A tyrosine on a loop, flanked by phenylalanines and a methionine, is the landmark of this site on a DUF4864 domain-containing protein from Alphaproteobacteria. Nearby lie a helix rich in isoleucine and a sheet whose last strand runs into the C-terminal tail. Nobody has measured binding here: every structure and outcome comes from a computer prediction.

The target sequence, possibly one domain of the protein: MQKINSFLKYSLIILFLSFKVEASVLSDKDEGDIINVVKLQLEAFQQDDFETAYSFASPIIKQIFKNADEFKRMVKSGYQAVYRPKSVNFGPVELIDGVPVLIVYLVDPDGIFVTATYTMQKQDNGEWLINGCILNKAVSDEI

The starting minibinder, 88 residues long: SKIEEILELLKSVRESTKDPSIRIILHVIEKAIEAQRDNPHDEELLKKVIPLLRKGRKSKDPIELLQIIQQVSMILNRLGFGIEATAF

Co-folded model of the target and the binder:
């Protein structure tokens, strides 16, 4: 009896500490939702639906690109691998430094392999938005 | 070298920012530069990165810092590092 009560007391302290740590832990639903957000943005680009694609950008991204037209110009001018990929393969979602990171393996329109690294941000309403993306592609071997 | 100065500045900016998403982006940029540090580069274009990174190190505004990173990534892409970093 006393031993069980002491274990429950320490379990409550551990559960409280686990709750603080768990705030940075991804569930299977979180991983699925994160993948779906990026998938839907990639699909929106293919339909030239930049209002929908822009809607997946986080608030800080929307302060940099003030509207969907600015966002469209940025994507079309330099981000062909996400705008018109020949191939899309979703990689893992990992928690890095408290940030969910999704890796997407792309092939751009010229057949070049591109790795997209997406940083994700959970909103107060529980929705996931894209807080950053960096593309890293193979350097062409030219003579 | 300018590449080594840029790598040191990138590390300094990454260590001075509290935004973990920005730290991840900067780390990817550092790795991309390291992978190609021995390739020939347009030195005049490369010099343009340094003042941007010095501004980024002093910045306390994550919006300003993301805009600086976007400008840096555009220059690095023109230099052939295969980097297209943006905040979207």

The binder lays helix 2 on the target's sheet and helix 4 against the target's Ile60 and Ile64, while its C-terminal loop runs between the last strand and that tyrosine, Tyr79. Each trial mutates the best design so far, called the reference, which is at first the starting design.

What does A85G do in the binder's C-terminal loop? It is predicted to improve binding. The backbone of Ala85 hydrogen-bonds to the target's Tyr79, whereas Gly85 pairs with the backbone of the target's Leu135. Glycine can adopt angles that other residues cannot, which may help the loop settle along the strand. This design becomes the reference.

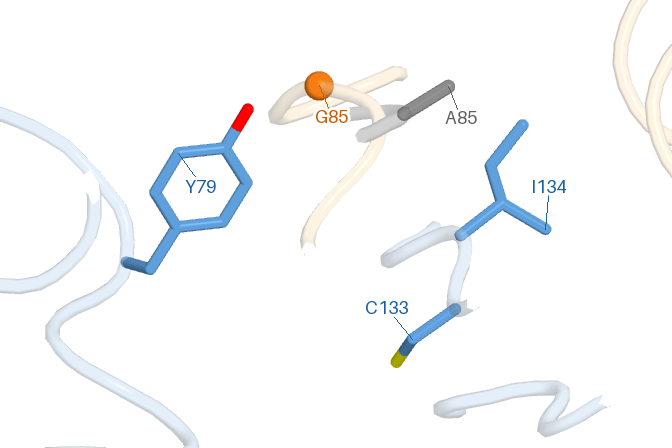
A85G is shown beside the target's Tyr79, Cys133 and Ile134, with the old side chain gray, the new one orange and target residues blue. In every panel, a dashed line is a polar contact in that particular model; some don't hold up in repeat predictions, and the text doesn't count them.

How about rewriting more of that loop, with E84R+T86V+A87G+F88A? Computed binding goes up, and all four mutations are kept. Glu84 sits near the target's Asp108, a like charge; Arg84 removes that pairing and lies against the target's Gly78 and Tyr79. Val86 and Gly87 hydrogen-bond to Tyr79 through their backbones, as does Gly85, which leaves Leu135. Ala88 trades the phenylalanine's contact with the target's Ile61 for a backbone hydrogen bond to Gln41. Charge relief and a closer fit around the tyrosine are both plausible causes, but no single mutation can take the credit.

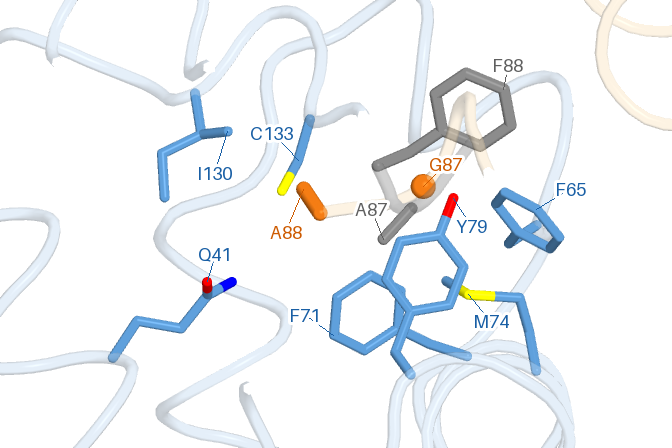
F88A and A87G are shown with the target's Gln41, Phe65, Phe71, Met74, Tyr79 and Cys133.

What follows from G82S, near the start of the same loop? Predicted binding is much weaker. Ser82 keeps the glycine's backbone hydrogen bond with the target's Lys137 and even adds packing against it, so the contacts do not explain the loss. Perhaps the loop needs a bend that only glycine makes comfortably. Gly82 stays.

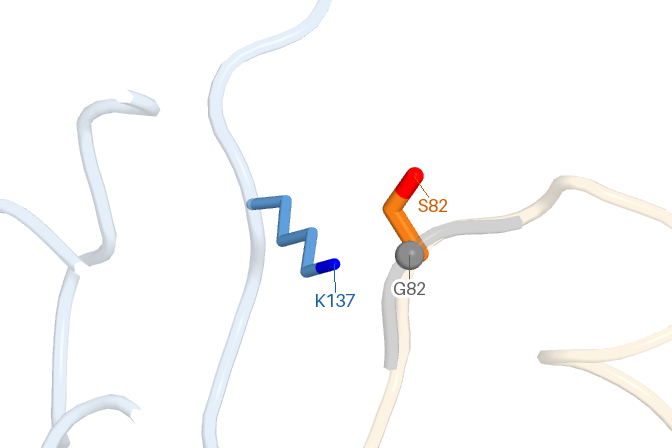
G82S is shown next to the target's Lys137.

Moving to helix 2, what is the effect of R23Y? It is predicted to impair binding severely. Both side chains only graze the target's Asp97 in this comparison, but arginine offers a complementary charge and forms a salt bridge there in the starting design. Losing that attraction may matter. Contacts also shift elsewhere, with some gained and with helix 4 losing its hold on the target's Ile60 and Phe65. The reference keeps Arg23.

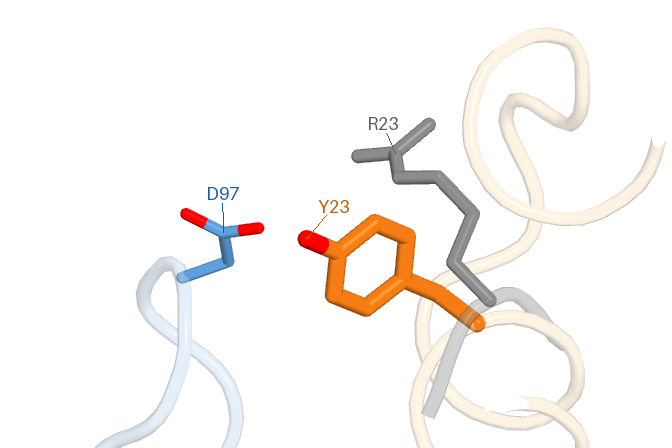
R23Y is shown next to the target's Asp97.

What about V28I+I69L+Q71E+I83V, spread over both helices and the loop? Predicted binding is essentially unchanged. Ile28 retains the valine's contact with the target's Ile134 and reaches Thr117 too. Val83 only brushes Ile134 and Asn136, where Ile83 sits firmly, and the binder's Ile24 loses the target's Val101. Binder positions 69 and 71 have no lasting contact in either form. Small gains and losses may cancel, and the reference stands.

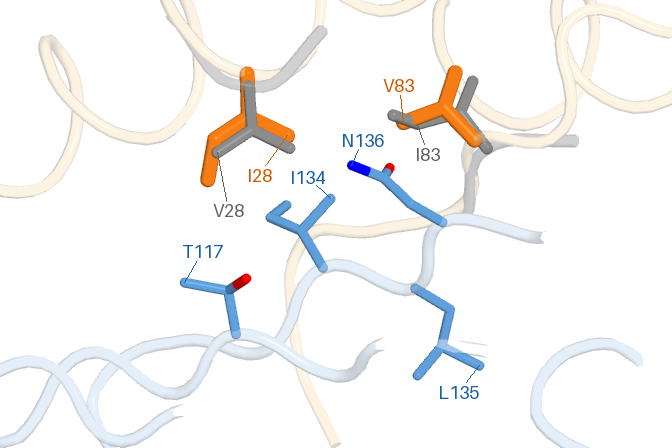
V28I and I83V are shown with the target's Thr117, Ile134, Leu135 and Asn136.

And Q36R, at the far end of helix 2? The binder is predicted to bind more tightly. Gln36 simply rests on the target's Val139. Arg36 preserves that contact and adds a hydrogen bond to the backbone of the target's Lys137. Arginine seems to suit this spot because its long stem can cover a nonpolar side chain while its tip donates hydrogen bonds. The mutation joins the reference.

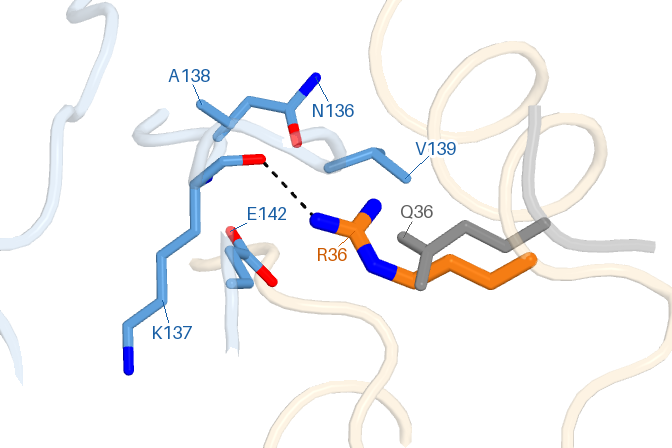
Q36R is shown along the target's Asn136, Lys137, Ala138, Val139 and Glu142.

How does R23L+I24V+I83T+V86T fare? Computed binding drops sharply, and the model cannot place the binder reliably, so only the old contacts can be read. Leucine cannot reproduce the salt bridge from Arg23 to the target's Asp97. Valine shortens Ile24, which covers the target's Ile96, Val99, Val101 and Thr119. Threonine brings polarity to position 83, beside the target's Ile134, and to position 86, whose contacts are through the backbone. Any of these could contribute, and none is kept.

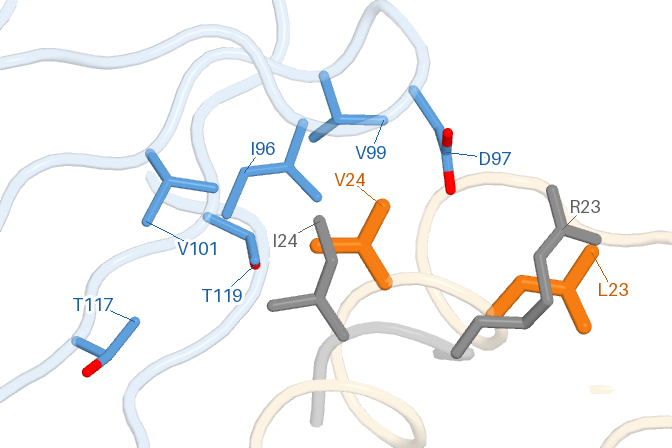
I24V and R23L are shown with the target's Ile96, Asp97, Val99, Val101, Thr117 and Thr119.

What happens with R36V on helix 2? It is expected to hurt binding badly. Val36 still touches the target's Val139 but cannot hydrogen-bond to the Lys137 backbone. The binder's Pro20 and Ile83 also lose the target's Asp97 and Asn136, respectively. Since glutamine, arginine and valine all reach Val139, the difference probably lies in length and a polar tip, and perhaps in valine's poorer fit to a helix. Arg36 remains.

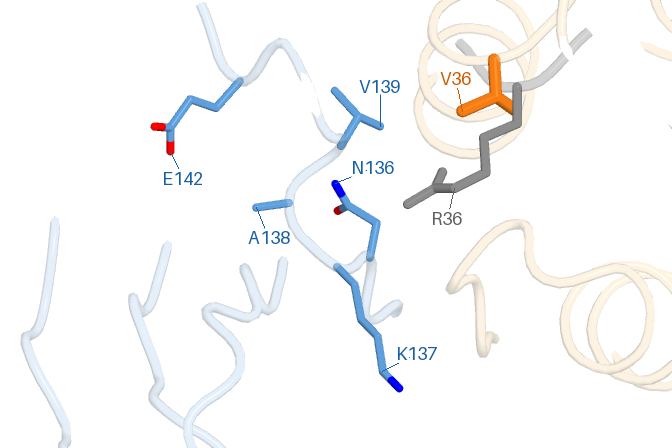
R36V is shown with the target's stretch from Asn136 to Val139, and Glu142.

Turning to helix 4, what does I63Q bring? Predicted binding is weaker. The binder's Ile63 lies against the target's Ile60 and Gln63. The new glutamine keeps the latter contact and hydrogen-bonds to that residue's backbone, but both it and the binder's Pro62 come away from Ile60. The hydrogen bond apparently does not repay the lost hydrophobic packing, and the mutation is dropped.

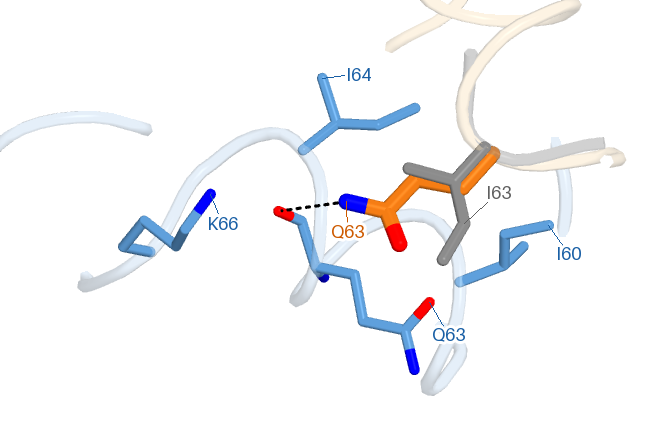
I63Q is shown with the target's Ile60, Gln63, Ile64 and Lys66.

And I63E at the same position? Computed binding goes down. Glu63 touches only the target's Gln63, and again the binder's positions 62 and 63 both let go of the target's Ile60. A neutral and a charged replacement giving the same pattern suggests that the trouble is lost nonpolar contact more than charge. Isoleucine stays.

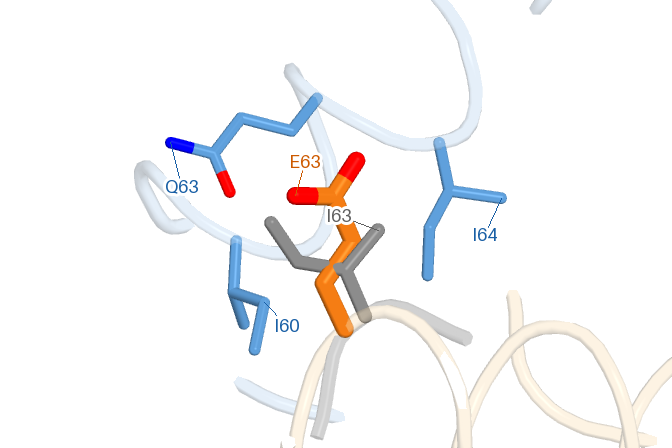
I63E is shown with the target's Ile60, Gln63 and Ile64.

What comes of I63V+G82D+R84Q+G87A? The design is predicted to bind far more weakly. Val63 keeps the isoleucine's partners. Gln84 shifts from the target's Gly78 and Tyr79 onto Leu135, while Ala87 adds packing on Met74 and Tyr79. Asp82, like serine earlier, keeps the backbone bond to the target's Lys137 and leans against it. Replacing Gly82 is a reasonable suspect given the G82S result, though this trial does not isolate it. The reference is unchanged.

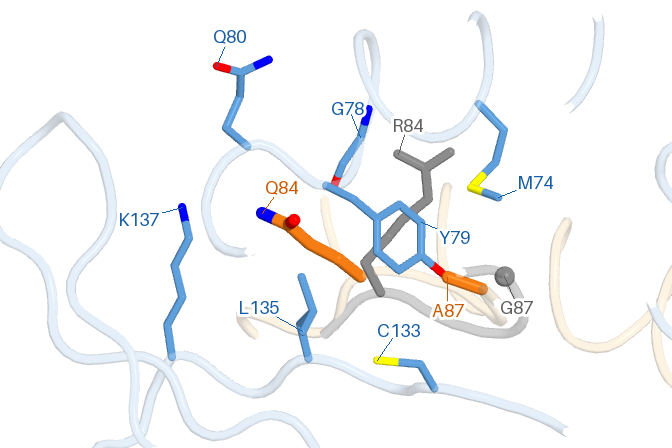
R84Q and G87A are shown with the target's Met74, Gly78, Tyr79, Cys133, Leu135 and Lys137.

Where does R36S+P62D+R84M+G85E lead? Predicted binding falls steeply. Ser36 loses the arginine's hold on the target's Lys137 and Val139, and Asp62 hardly meets Ile60, where proline sits snugly. Met84 turns from the target's Gly78 and Tyr79 toward Val114 and Leu135. Glu85 lies against Tyr79, but the backbones of binder residues 85 and 86 no longer hydrogen-bond to it. The damage may be shared among several regions, and the set is discarded.

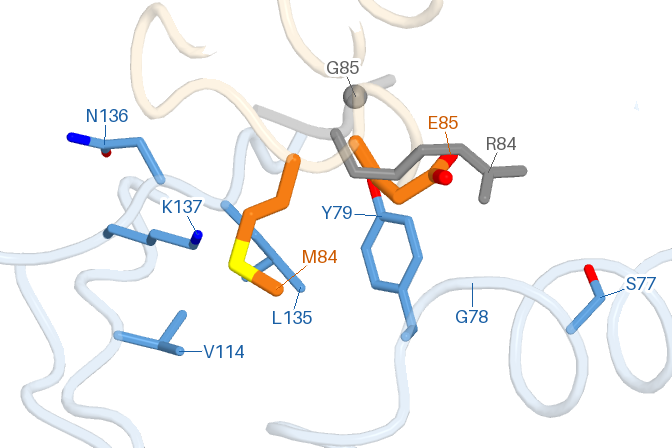
R84M and G85E are shown with the target's Gly78, Tyr79, Val114, Leu135 and Lys137.

What does R84N+G85I+V86W+G87E do to the C-terminal loop? It is predicted to impair binding greatly. Yet contacts appear: Trp86 nestles among the target's Phe71, Met74, Tyr79 and Cys133, Ile85 meets Ile134, Glu87 meets Ile61, and Asn84 hydrogen-bonds to the Gly78 backbone. Against this, binder residues 86 and 87 lose their backbone bonds to Tyr79, and the binder's Gln67, Ile83 and Ala88 each lose a partner. The added bulk may force the loop out of its preferred path. Nothing is carried forward.

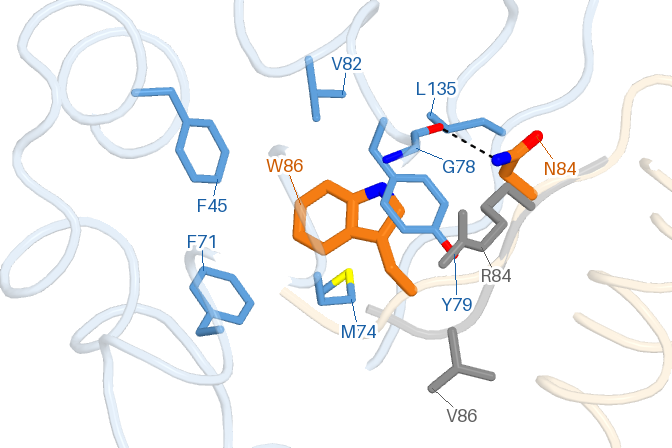
V86W and R84N are shown with the target's Phe45, Phe71, Met74, Gly78, Tyr79, Val82 and Leu135.

At the start of helix 2, what difference does P20A make? Computed binding stays about level. Pro20 touches the target's Asp97 and Val99, while Ala20 reaches only Asp97. The binder's Ser21 gains a hydrogen bond to the target's Thr119, and Arg36 slips off Val139. The proline ring seems dispensable, but without a gain the reference retains it.

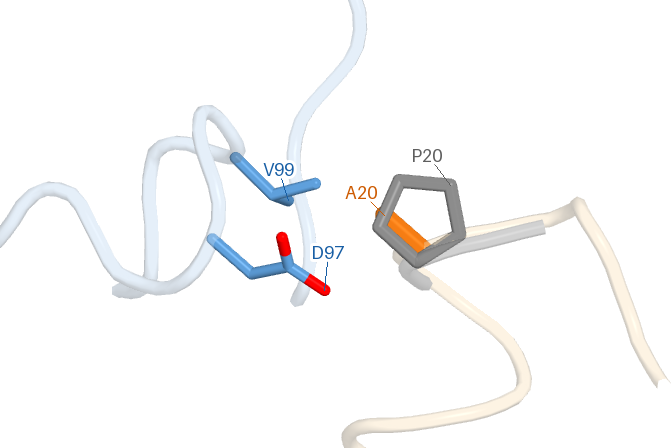
P20A is shown with the target's Asp97 and Val99.

What about S21N+N39R, one at each end of helix 2? Predicted binding is stronger, and both mutations enter the reference. Ser21 hydrogen-bonds to the target's Asn131; the larger Asn21 lies against that residue and bonds to its backbone and to Thr119. In the loop after the helix, Asn39 has no lasting partner, whereas Arg39 rests on the target's Val139 and forms a salt bridge with Asp141. Some nonpolar contacts with the target's Ile60 and Ile134 are lost, though the binder's Ile25 gains Ile134. Either mutation, or both, could supply the benefit.

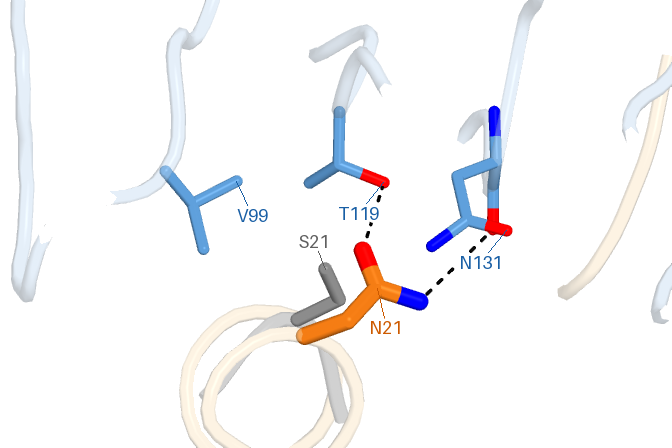
S21N is shown with the target's Val99, Thr119 and Asn131.

How does the model respond to R36A+R39A+Q70S+G87R? Computed binding plunges, and no dependable arrangement of the complex emerges. In the reference, Arg36 hydrogen-bonds to the target's Asn136 and Lys137 and pairs with Glu142, while Arg39 pairs with Asp141; alanines can do none of this. Serine shortens Gln70, which touches the target's Phe65, and arginine may crowd the spot where Gly87 bonds to Tyr79. These causes cannot be separated, and the reference holds.

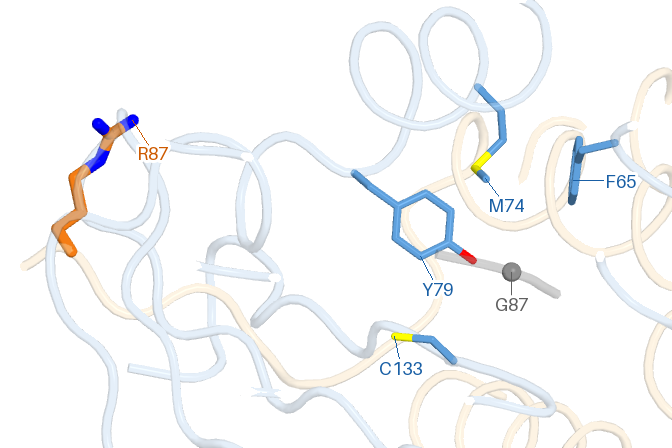
G87R, with the variant laid onto the earlier design's pose, is shown with the target's Phe65, Met74, Tyr79 and Cys133.

Back on helix 4, what does I63L+L65T change? Predicted binding is much the same. Leu63 keeps the isoleucine's contacts with the target's Ile60 and Gln63 and extends to Ile64. Binder position 65 makes no regular contact as leucine or threonine. Unlike the polar replacements, leucine preserves the nonpolar patch, which probably explains its tolerance. The pair is not adopted.

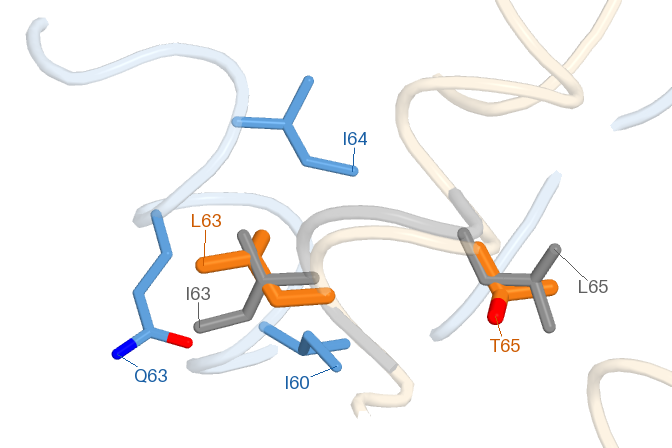
I63L and L65T are shown with the target's Ile60, Gln63 and Ile64.

And what of I63L+N77D? Computed binding again holds steady. Leu63 touches the same target residues, and binder position 77 stays off the interface as asparagine or aspartate. A matching result with a different companion suggests that leucine and isoleucine are about equivalent at position 63. The reference stays as it is.

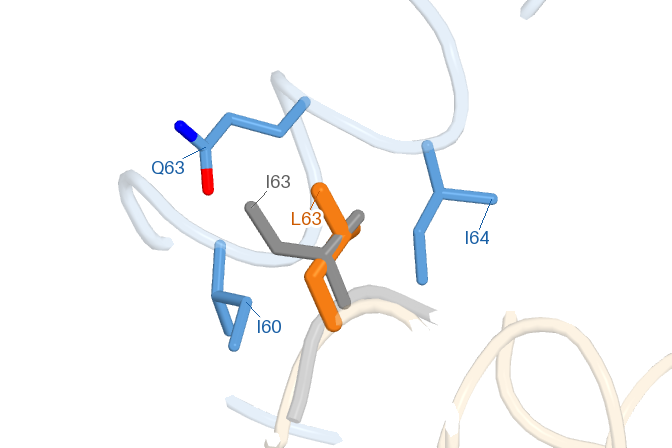
I63L is shown with the target's Ile60, Gln63 and Ile64.

The best design overall is therefore the one from the S21N+N39R trial. It carries S21N+Q36R+N39R+E84R+A85G+T86V+A87G+F88A and is predicted to bind far more tightly than the starting design, with a confidently modelled interface.

Its sequence: SKIEEILELLKSVRESTKDPNIRIILHVIEKAIEARRDRPHDEELLKKVIPLLRKGRKSKDPIELLQIIQQVSMILNRLGFGIRGVGA

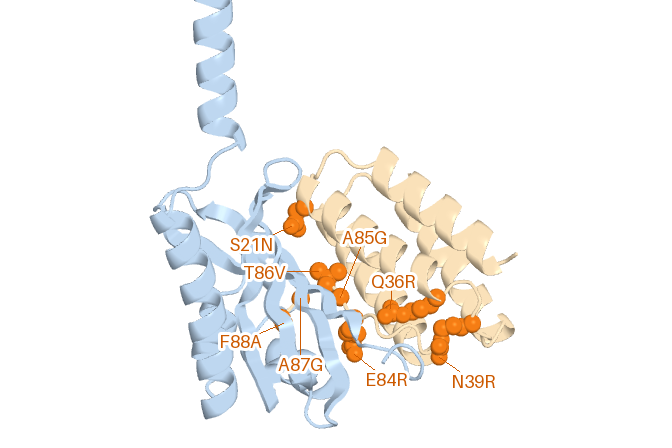
The whole final complex is shown with the target pale blue, the binder pale orange and side chains that differ from the start as orange spheres.

What does this target want from a binder? The predictions favor a slender C-terminal loop whose backbone pairs with the target's Cys133, Leu135 and Lys137 and hydrogen-bonds to Tyr79. Glycine is preferred at binder positions 82 and 85, while Arg84, Val86, Gly87 and Ala88 are supported as a group.

On the binder's helices, they favor a branched hydrophobic side chain, isoleucine or leucine, at position 63 against the target's Ile60. Ile24, Ile25 and Val28 cover the sheet and Leu66 covers the target's helix, although their individual contributions are not isolated. Around these patches, the predictions favor arginine at 23 facing the target's Asp97 and at 36 reaching Lys137 and Glu142. Asn21 and Arg39, supported as a pair, add hydrogen bonds on the sheet and a salt bridge to the target's Asp141.

They argue against a side chain at binder position 82, a polar residue at 63, a short one at 36, tyrosine in place of Arg23, and loading the loop with bulky residues, even when these make new contacts.